Designing a minibinder for protocadherin-15

A tyrosine sits on a small helical stretch of protocadherin-15, right beside a proline. Around that pair, loops and strands offer greasy side chains, backbone hydrogen-bonding groups and a few charges. This site, on the protein from neognath birds, is the target for a 92-residue helical minibinder. All structures and binding outcomes here are computed, and none has been measured.

Target sequence: MDMNDYSPVFSKKLYRGMVAPDAVKGTVITTVSAEDQDPPGTPASRVRYKVDVVQFPYSASIFDVDENSGRVVTRVNLNEEPSTVFKLVVIAYDDGDPVKFNTTTVEIAVLQPSVIPRFTQDEYR

Starting binder: SNSESDAEWARLVRRLLRRMEARGFLDELERNIKDPARTVAIMERVEKKLGETASALLKAAAKNFNRLKLKKRRRRQLKLAIKAYEIWAKAQ

Predicted complex (target, then binder):
């Protein structure tokens, strides 16, 4: 009998992406990836993605993640200042019983394409 | 932790309210909130000027109003903006 022994593991604890301030709906920002160490071909080895809607509800209302591919996309056309940085929590979960899951954070900078964003370690004093 | 995430998105809500205030939208809404047709017209202008992200933030704020720690003035402004959003969303 197969047990659900492992949670999905993201390749990074923090993903970073950039998006133009006028990006259209459906623009891919970054791709998250998680792997589950349970035996291949079992429900416990299958990984799907969803956004957490509790921790950063606004981010969850303007960004989404593809359930299968892990592509993080815009839900709406953007109209934000270039210096805005959003946080999005993405959940990777399996089909095991019990379901096991893990989370990662995606920081999304809204900026002009020619400018390198500054993230949370910027020089605010 | 919930206190850190609540503070972050309260900042986003305050920024939206400031942007709406600067363009006169909050004053327009206060004068017109009892007229659904005028409220819808104002909210269409809000979305055109401030983008779909403004509507998305108001939607999230309506669902999570009790989590937001805002001062009295901003809380009143947010209640007005949420009411306007709900009228507009119903008309869509």
């Amino acid at each position: 009998m197969d047990m659900n022994d492992y949670s999905p593991v993201f390749s990074k604890k923090l993903y970073r992406g950039m998006v133009a301030p006028d990006a259209v709906k459906g623009t891919v920002i970054t791709t998250v990836s998680a792997e589950d160490q349970d035996p291949p071909g079992t429900p416990a080895s299958r990984v799907r993605y969803k956004v957490d809607v509790v921790q950063f509800p606004y981010s969850a209302s303007i960004f989404d993640v593809d359930e299968n591919s892990g592509r993080v996309v815009t839900r709406v056309n953007l109209n934000e200042e270039p210096s805005t940085v959003f946080k999005l929590v993405v959940i990777a979960y399996d089909d095991g019983d019990p379901v096991k899951f893990n989370t990662t954070t995606v920081e999304i900078a809204v900026l002009q394409p020619s400018v390198i964003p500054r993230f949370t370690q910027d020089e605010y004093r | 932790s919930n206190s850190e995430s609540d503070a972050e998105w309260a900042r986003l809500v305050r920024r939206l309210l400031r942007r709406m205030e600067a363009r006169g939208f909050l004053d327009e809404l206060e004068r017109n909130i009892k007229d659904p047709a005028r409220t819808v017209a104002i909210m269409e202008r809000v979305e055109k000027k401030l983008g779909e992200t403004a509507s998305a933030l108001l939607k999230a704020a309506a669902k999570n109003f009790n989590r937001l720690k805002l001062k009295k003035r901003r809380r009143r402004q947010l209640k007005l903006a949420i009411k306007a959003y709900e009228i507009w969303a119903k008309a869509q």

The starting binder uses mainly helices 1 and 4 to meet the target's Pro57 and Tyr58, along with its loop from Val76 to Glu81. Each variant is built on the best design so far, the incumbent, and compared with it. Replacements are always in the binder.

1. K49L changes a helix 3 lysine that only grazes the target's Asn79. The variant is predicted to bind the target less well than the incumbent. It has no reliable docked pose, and so faint an original contact does little to explain why.

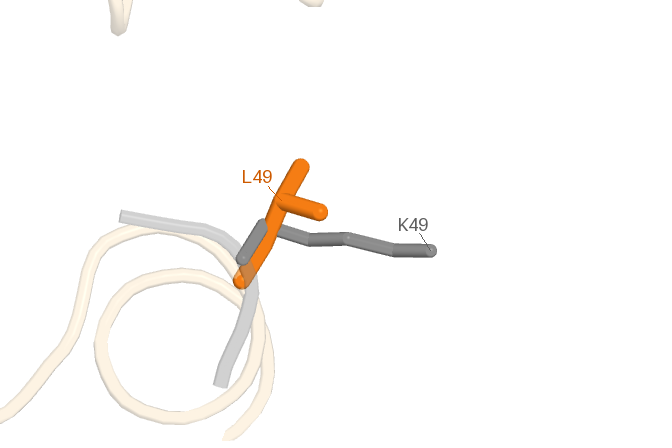
K49L, with no target residue near enough to draw; close-ups show old side chains in gray, new ones in orange and target residues in blue. In every panel, a dashed line is a polar contact in that particular model; the discussion ignores those that don't recur across predictions.

2. N64S+R67K alters two helix 4 residues that rest against the target's Pro57, with Arg67 also hydrogen bonding to the backbone of target Val54. The pair is likely a setback, and its placement becomes uncertain. Both new side chains are smaller and may fall short of those partners, but neither can be blamed individually.

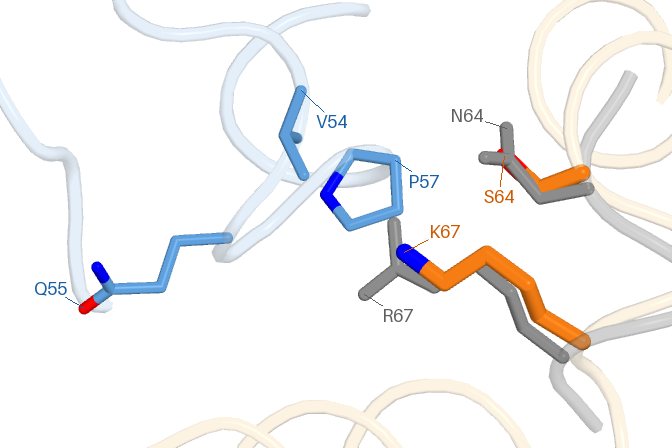
N64S+R67K with target Val54, Gln55 and Pro57.

3. G51N adds a side chain in the loop before helix 4, where the glycine just brushes target Asn79. The prediction is an affinity loss, with no dependable pose. Glycine permits backbone angles that most residues find costly, so this turn may rely on it.

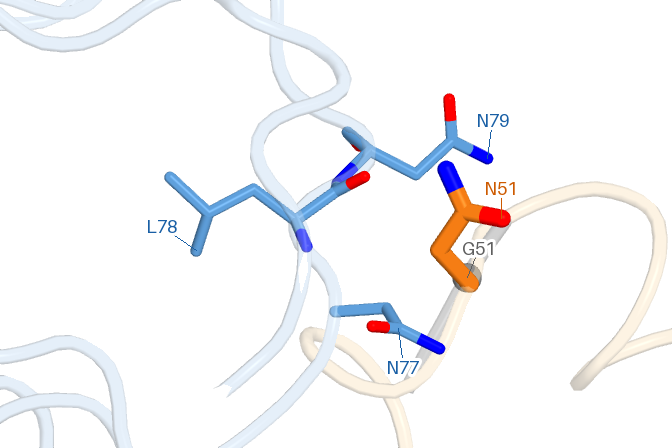
G51N laid onto the incumbent's pose, with target Asn77, Leu78 and Asn79.

4. A60M lengthens a helix 4 alanine that lies against target Pro57. This variant is modelled as a weaker binder than the incumbent and cannot be placed with confidence. A gap that suits a methyl group may be too tight for methionine.

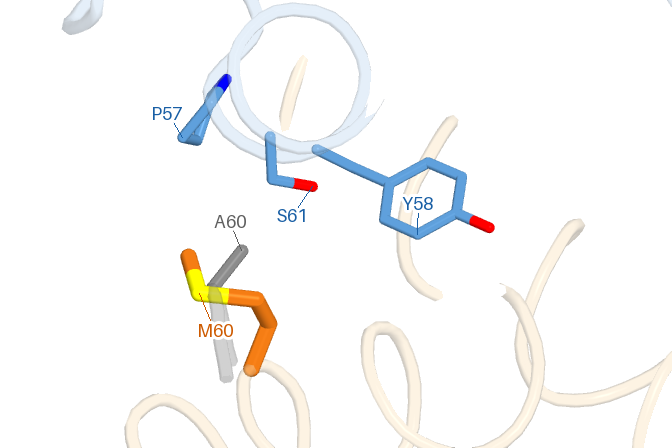
A60M with target Pro57, Tyr58 and Ser61.

5. N64I puts a branched hydrocarbon in place of the asparagine touching target Pro57. It is likely a step backward, and the docking is unclear. A greasy neighbor for proline sounds reasonable, but asparagine's particular shape or polarity may matter more here.

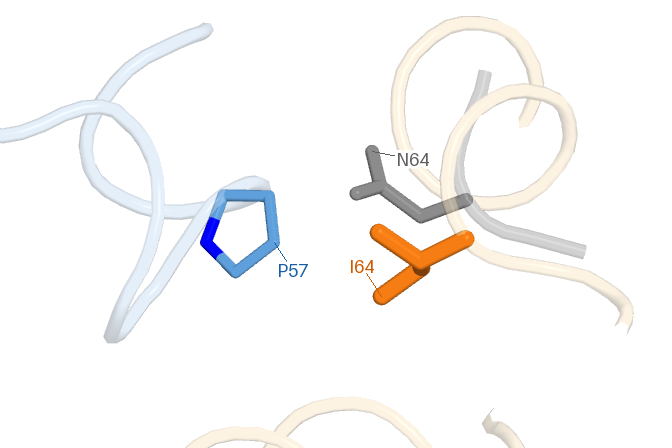
N64I laid onto the incumbent's pose, with target Pro57.

6. E52I replaces a helix 4 glutamate that leans on target Val76 and hydrogen bonds to the backbone of Asn77. Predicted affinity falls, and no convincing pose emerges. Isoleucine's side chain cannot make that bond, which may contribute. The starting design remains the incumbent.

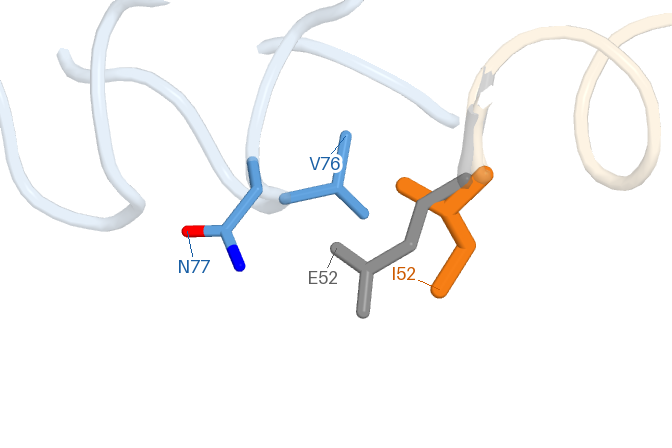
E52I with target Val76 and Asn77.

7. L57G removes the helix 4 side chain that sits against target Tyr58. The variant is predicted to bind far better than the incumbent and takes its place. Gly57 only skims Tyr58 and Ser61, but helix 1 finds new contacts: binder Glu8 forms a salt bridge with target Lys87, and binder Trp9 reaches target Phe56. Meanwhile, binder Arg15 loses its salt bridge to Glu80, and binder Leu50 its backbone bond to Asn79. Glycine usually destabilizes a helix, so the benefit plausibly comes from making room for the binder to settle differently around the tyrosine.

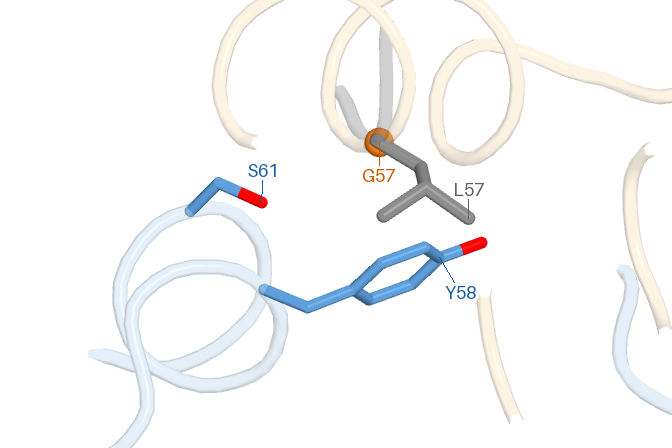
L57G with target Tyr58 and Ser61.

8. L12H brings a polar ring to helix 1, where leucine nestles against target Tyr58 and Phe86. It is likely a major setback. His12 keeps both neighbors and adds a hydrogen bond to the backbone of target Val85. However, binder Trp9 leaves Phe56, binder Val13 leaves Tyr58, and Glu8 trades its salt bridge with Lys87 for a bond to that residue's backbone. In this setting, the histidine seems to disturb the surrounding fit by more than its bond repays.

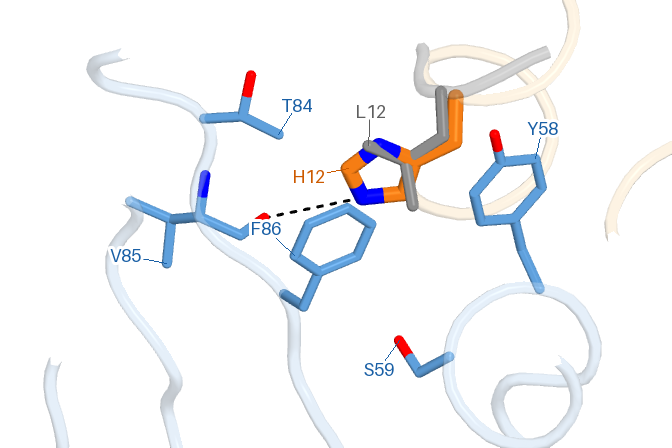
L12H with target Tyr58, Ser59, Thr84, Val85 and Phe86.

9. W9F+L12H repeats that leucine replacement and also shrinks the helix 1 tryptophan lying across target Phe56, Pro57 and Tyr58. The result is a predicted affinity gain, and both replacements carry forward. Phe9 covers Pro57 and Tyr58, His12 again bonds to Val85, and binder Glu8 meets Phe56 and the Lys87 backbone. Only W9F separates this variant from the previous one, so the smaller ring may let the helix accommodate histidine. Whether W9F would help alone is untested.

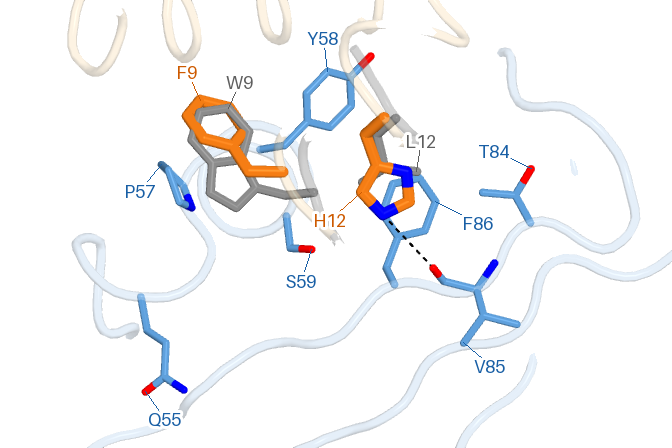
W9F+L12H with target Gln55, Pro57, Tyr58, Ser59, Thr84, Val85 and Phe86.

10. K49N returns to the helix 3 lysine, whose backbone now hydrogen bonds to target Asn79. The variant is expected to bind about as well as the incumbent, which keeps its lysine. Asn49 makes the same bond, as a backbone contact readily allows. Given the earlier leucine result, this position may simply prefer a polar residue, although that test used a different background.

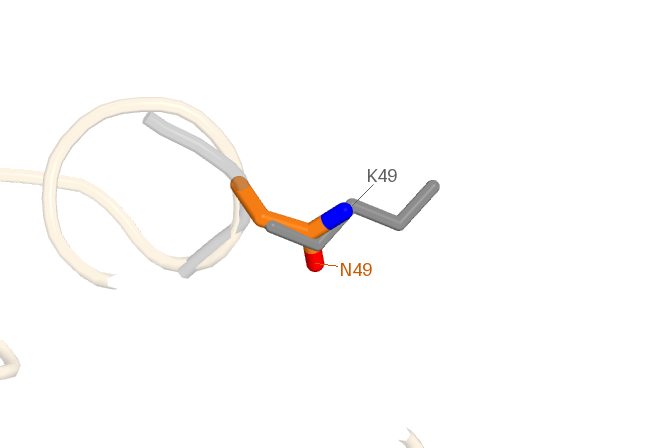
K49N, with no target residue close enough to appear.

11. A56L enlarges a helix 4 alanine that touches target Ser61 and bonds to it through the backbone. It is likely an improvement and becomes the incumbent. Leu56 spans target Ser61, Ile62 and Val76. Its backbone bond disappears, as do the bonds from binder Glu52 to Asn77 and from binder Thr53 to Asn79. Covering this largely hydrophobic patch appears to be worth those losses.

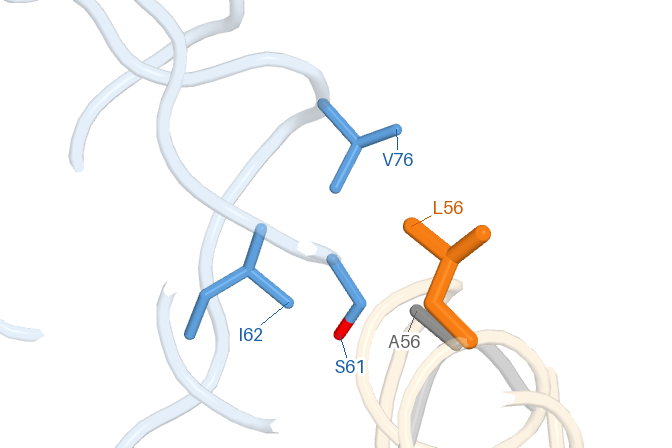
A56L with target Ser61, Ile62 and Val76.

12. H12A trims away the ring that contacts target Tyr58 and Phe86 and bonds to the Val85 backbone. Predicted affinity drops sharply. Ala12 reaches only Tyr58, while binder Val13 loses that tyrosine and binder Arg19 loses its salt bridge with target Glu81. The missing ring probably loosens helix 1 well beyond the replaced residue.

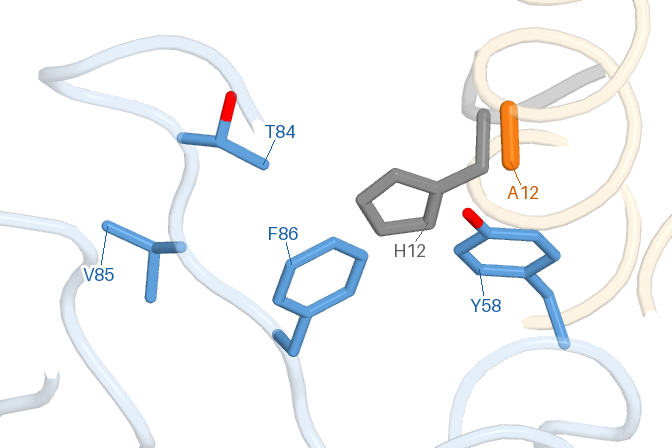
H12A with target Tyr58, Thr84, Val85 and Phe86.

13. R19A shortens a helix 1 arginine that hydrogen bonds to target Asn79, including its backbone, and forms a salt bridge with Glu81. The variant is computed to be a much weaker binder than the incumbent. Ala19 has no lasting hold on the target, and binder Arg15 and Arg18 also let go of Glu81. New contacts with target Ser83 do not compensate. Arg19 seems to secure the whole basic cluster against this acidic loop.

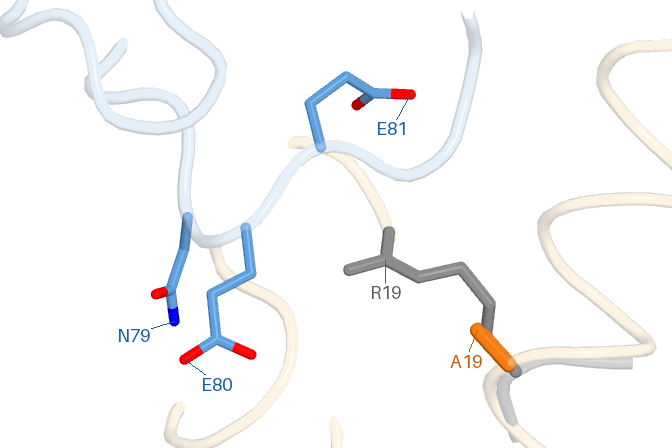
R19A with target Asn79, Glu80 and Glu81.

14. N64A cuts the helix 4 asparagine beside target Pro57 down to a methyl group. This is likely a large step backward. Ala64 hardly reaches the proline, and the other contacts hold, so the size of the loss is not fully explained. Alongside the isoleucine result, it suggests a need for asparagine's specific size and character.

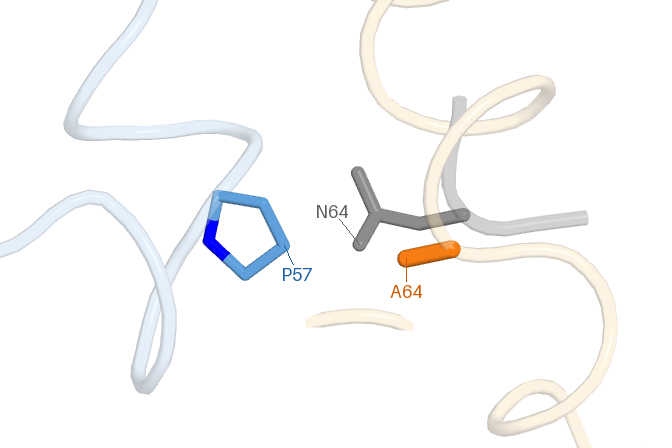
N64A with target Pro57.

15. H12F substitutes a nonpolar ring for the histidine that lies against target Tyr58 and Phe86 and bonds to Val85. A steep affinity loss is predicted. Phe12 retains only Tyr58, and binder Glu8, Val13 and Arg15 lose their packing against target Lys87, Tyr58 and Thr84, respectively. Aromaticity alone appears insufficient: phenylalanine is bulkier and lacks the ring nitrogen needed to bond with the strand.

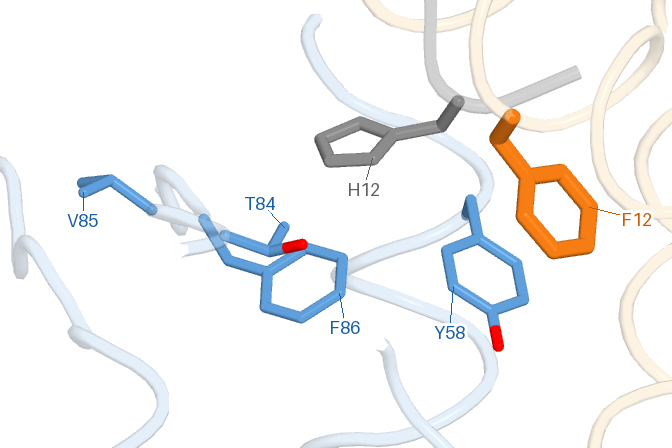
H12F with target Tyr58, Thr84, Val85 and Phe86.

16. R19E+G57E reverses the charge of the arginine holding target Asn79 and Glu81, and replaces the glycine skimming target Tyr58 and Ser61. The variant is predicted to bind far more weakly than the incumbent, and it has no trustworthy pose. Glu19 could repel the acidic loop and Glu57 could crowd the tyrosine, but their effects cannot be separated.

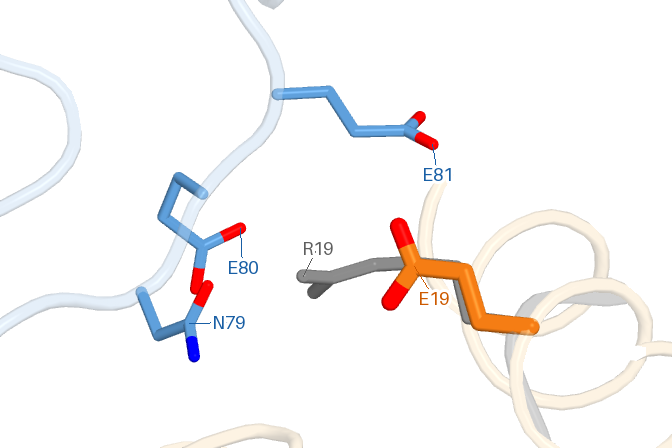
R19E laid onto the incumbent's pose, with target Asn79, Glu80 and Glu81.

The best design is variant 11, which carries W9F+L12H+A56L+L57G. It has a confidently modelled interface and is predicted to bind far better than the starting design.

Final binder: SNSESDAEFARHVRRLLRRMEARGFLDELERNIKDPARTVAIMERVEKKLGETASLGLKAAAKNFNRLKLKKRRRRQLKLAIKAYEIWAKAQ

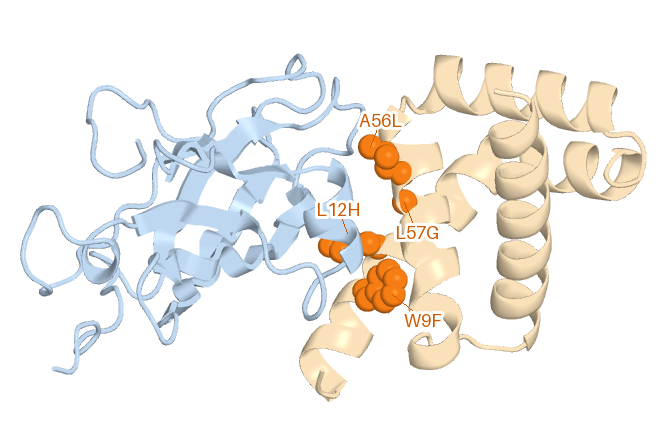
The final complex, with the target in pale blue, the binder in pale orange and side chains that differ from the start as orange spheres.

The predictions favor a binder that fits closely around the target's Pro57 and Tyr58 without crowding them. On helix 1, that means Phe9 paired with His12, whose ring lies against Tyr58 and Phe86 while bonding to the Val85 backbone. Histidine there fares poorly beside Trp9, and neither alanine nor phenylalanine stands in for it. Farther along, the target's Asn79 to Glu81 loop calls for long, positive side chains, with binder Arg19 supported by Arg15 and Arg18.

On helix 4, the models prefer leucine at 56 to cover target Ile62 and Val76, glycine at 57 to leave room by Tyr58, and asparagine at 64 against Pro57. Binder Gly51, Glu52, Ala60 and Arg67 are best left alone on present evidence, though Arg67 was changed only in a pair. The predictions argue against stripping the charge from position 19 and against adding hydrophobic residues indiscriminately: leucine helps at 56, but the greasy replacements tried at 49, 52, 60 and 64 all lower expected affinity.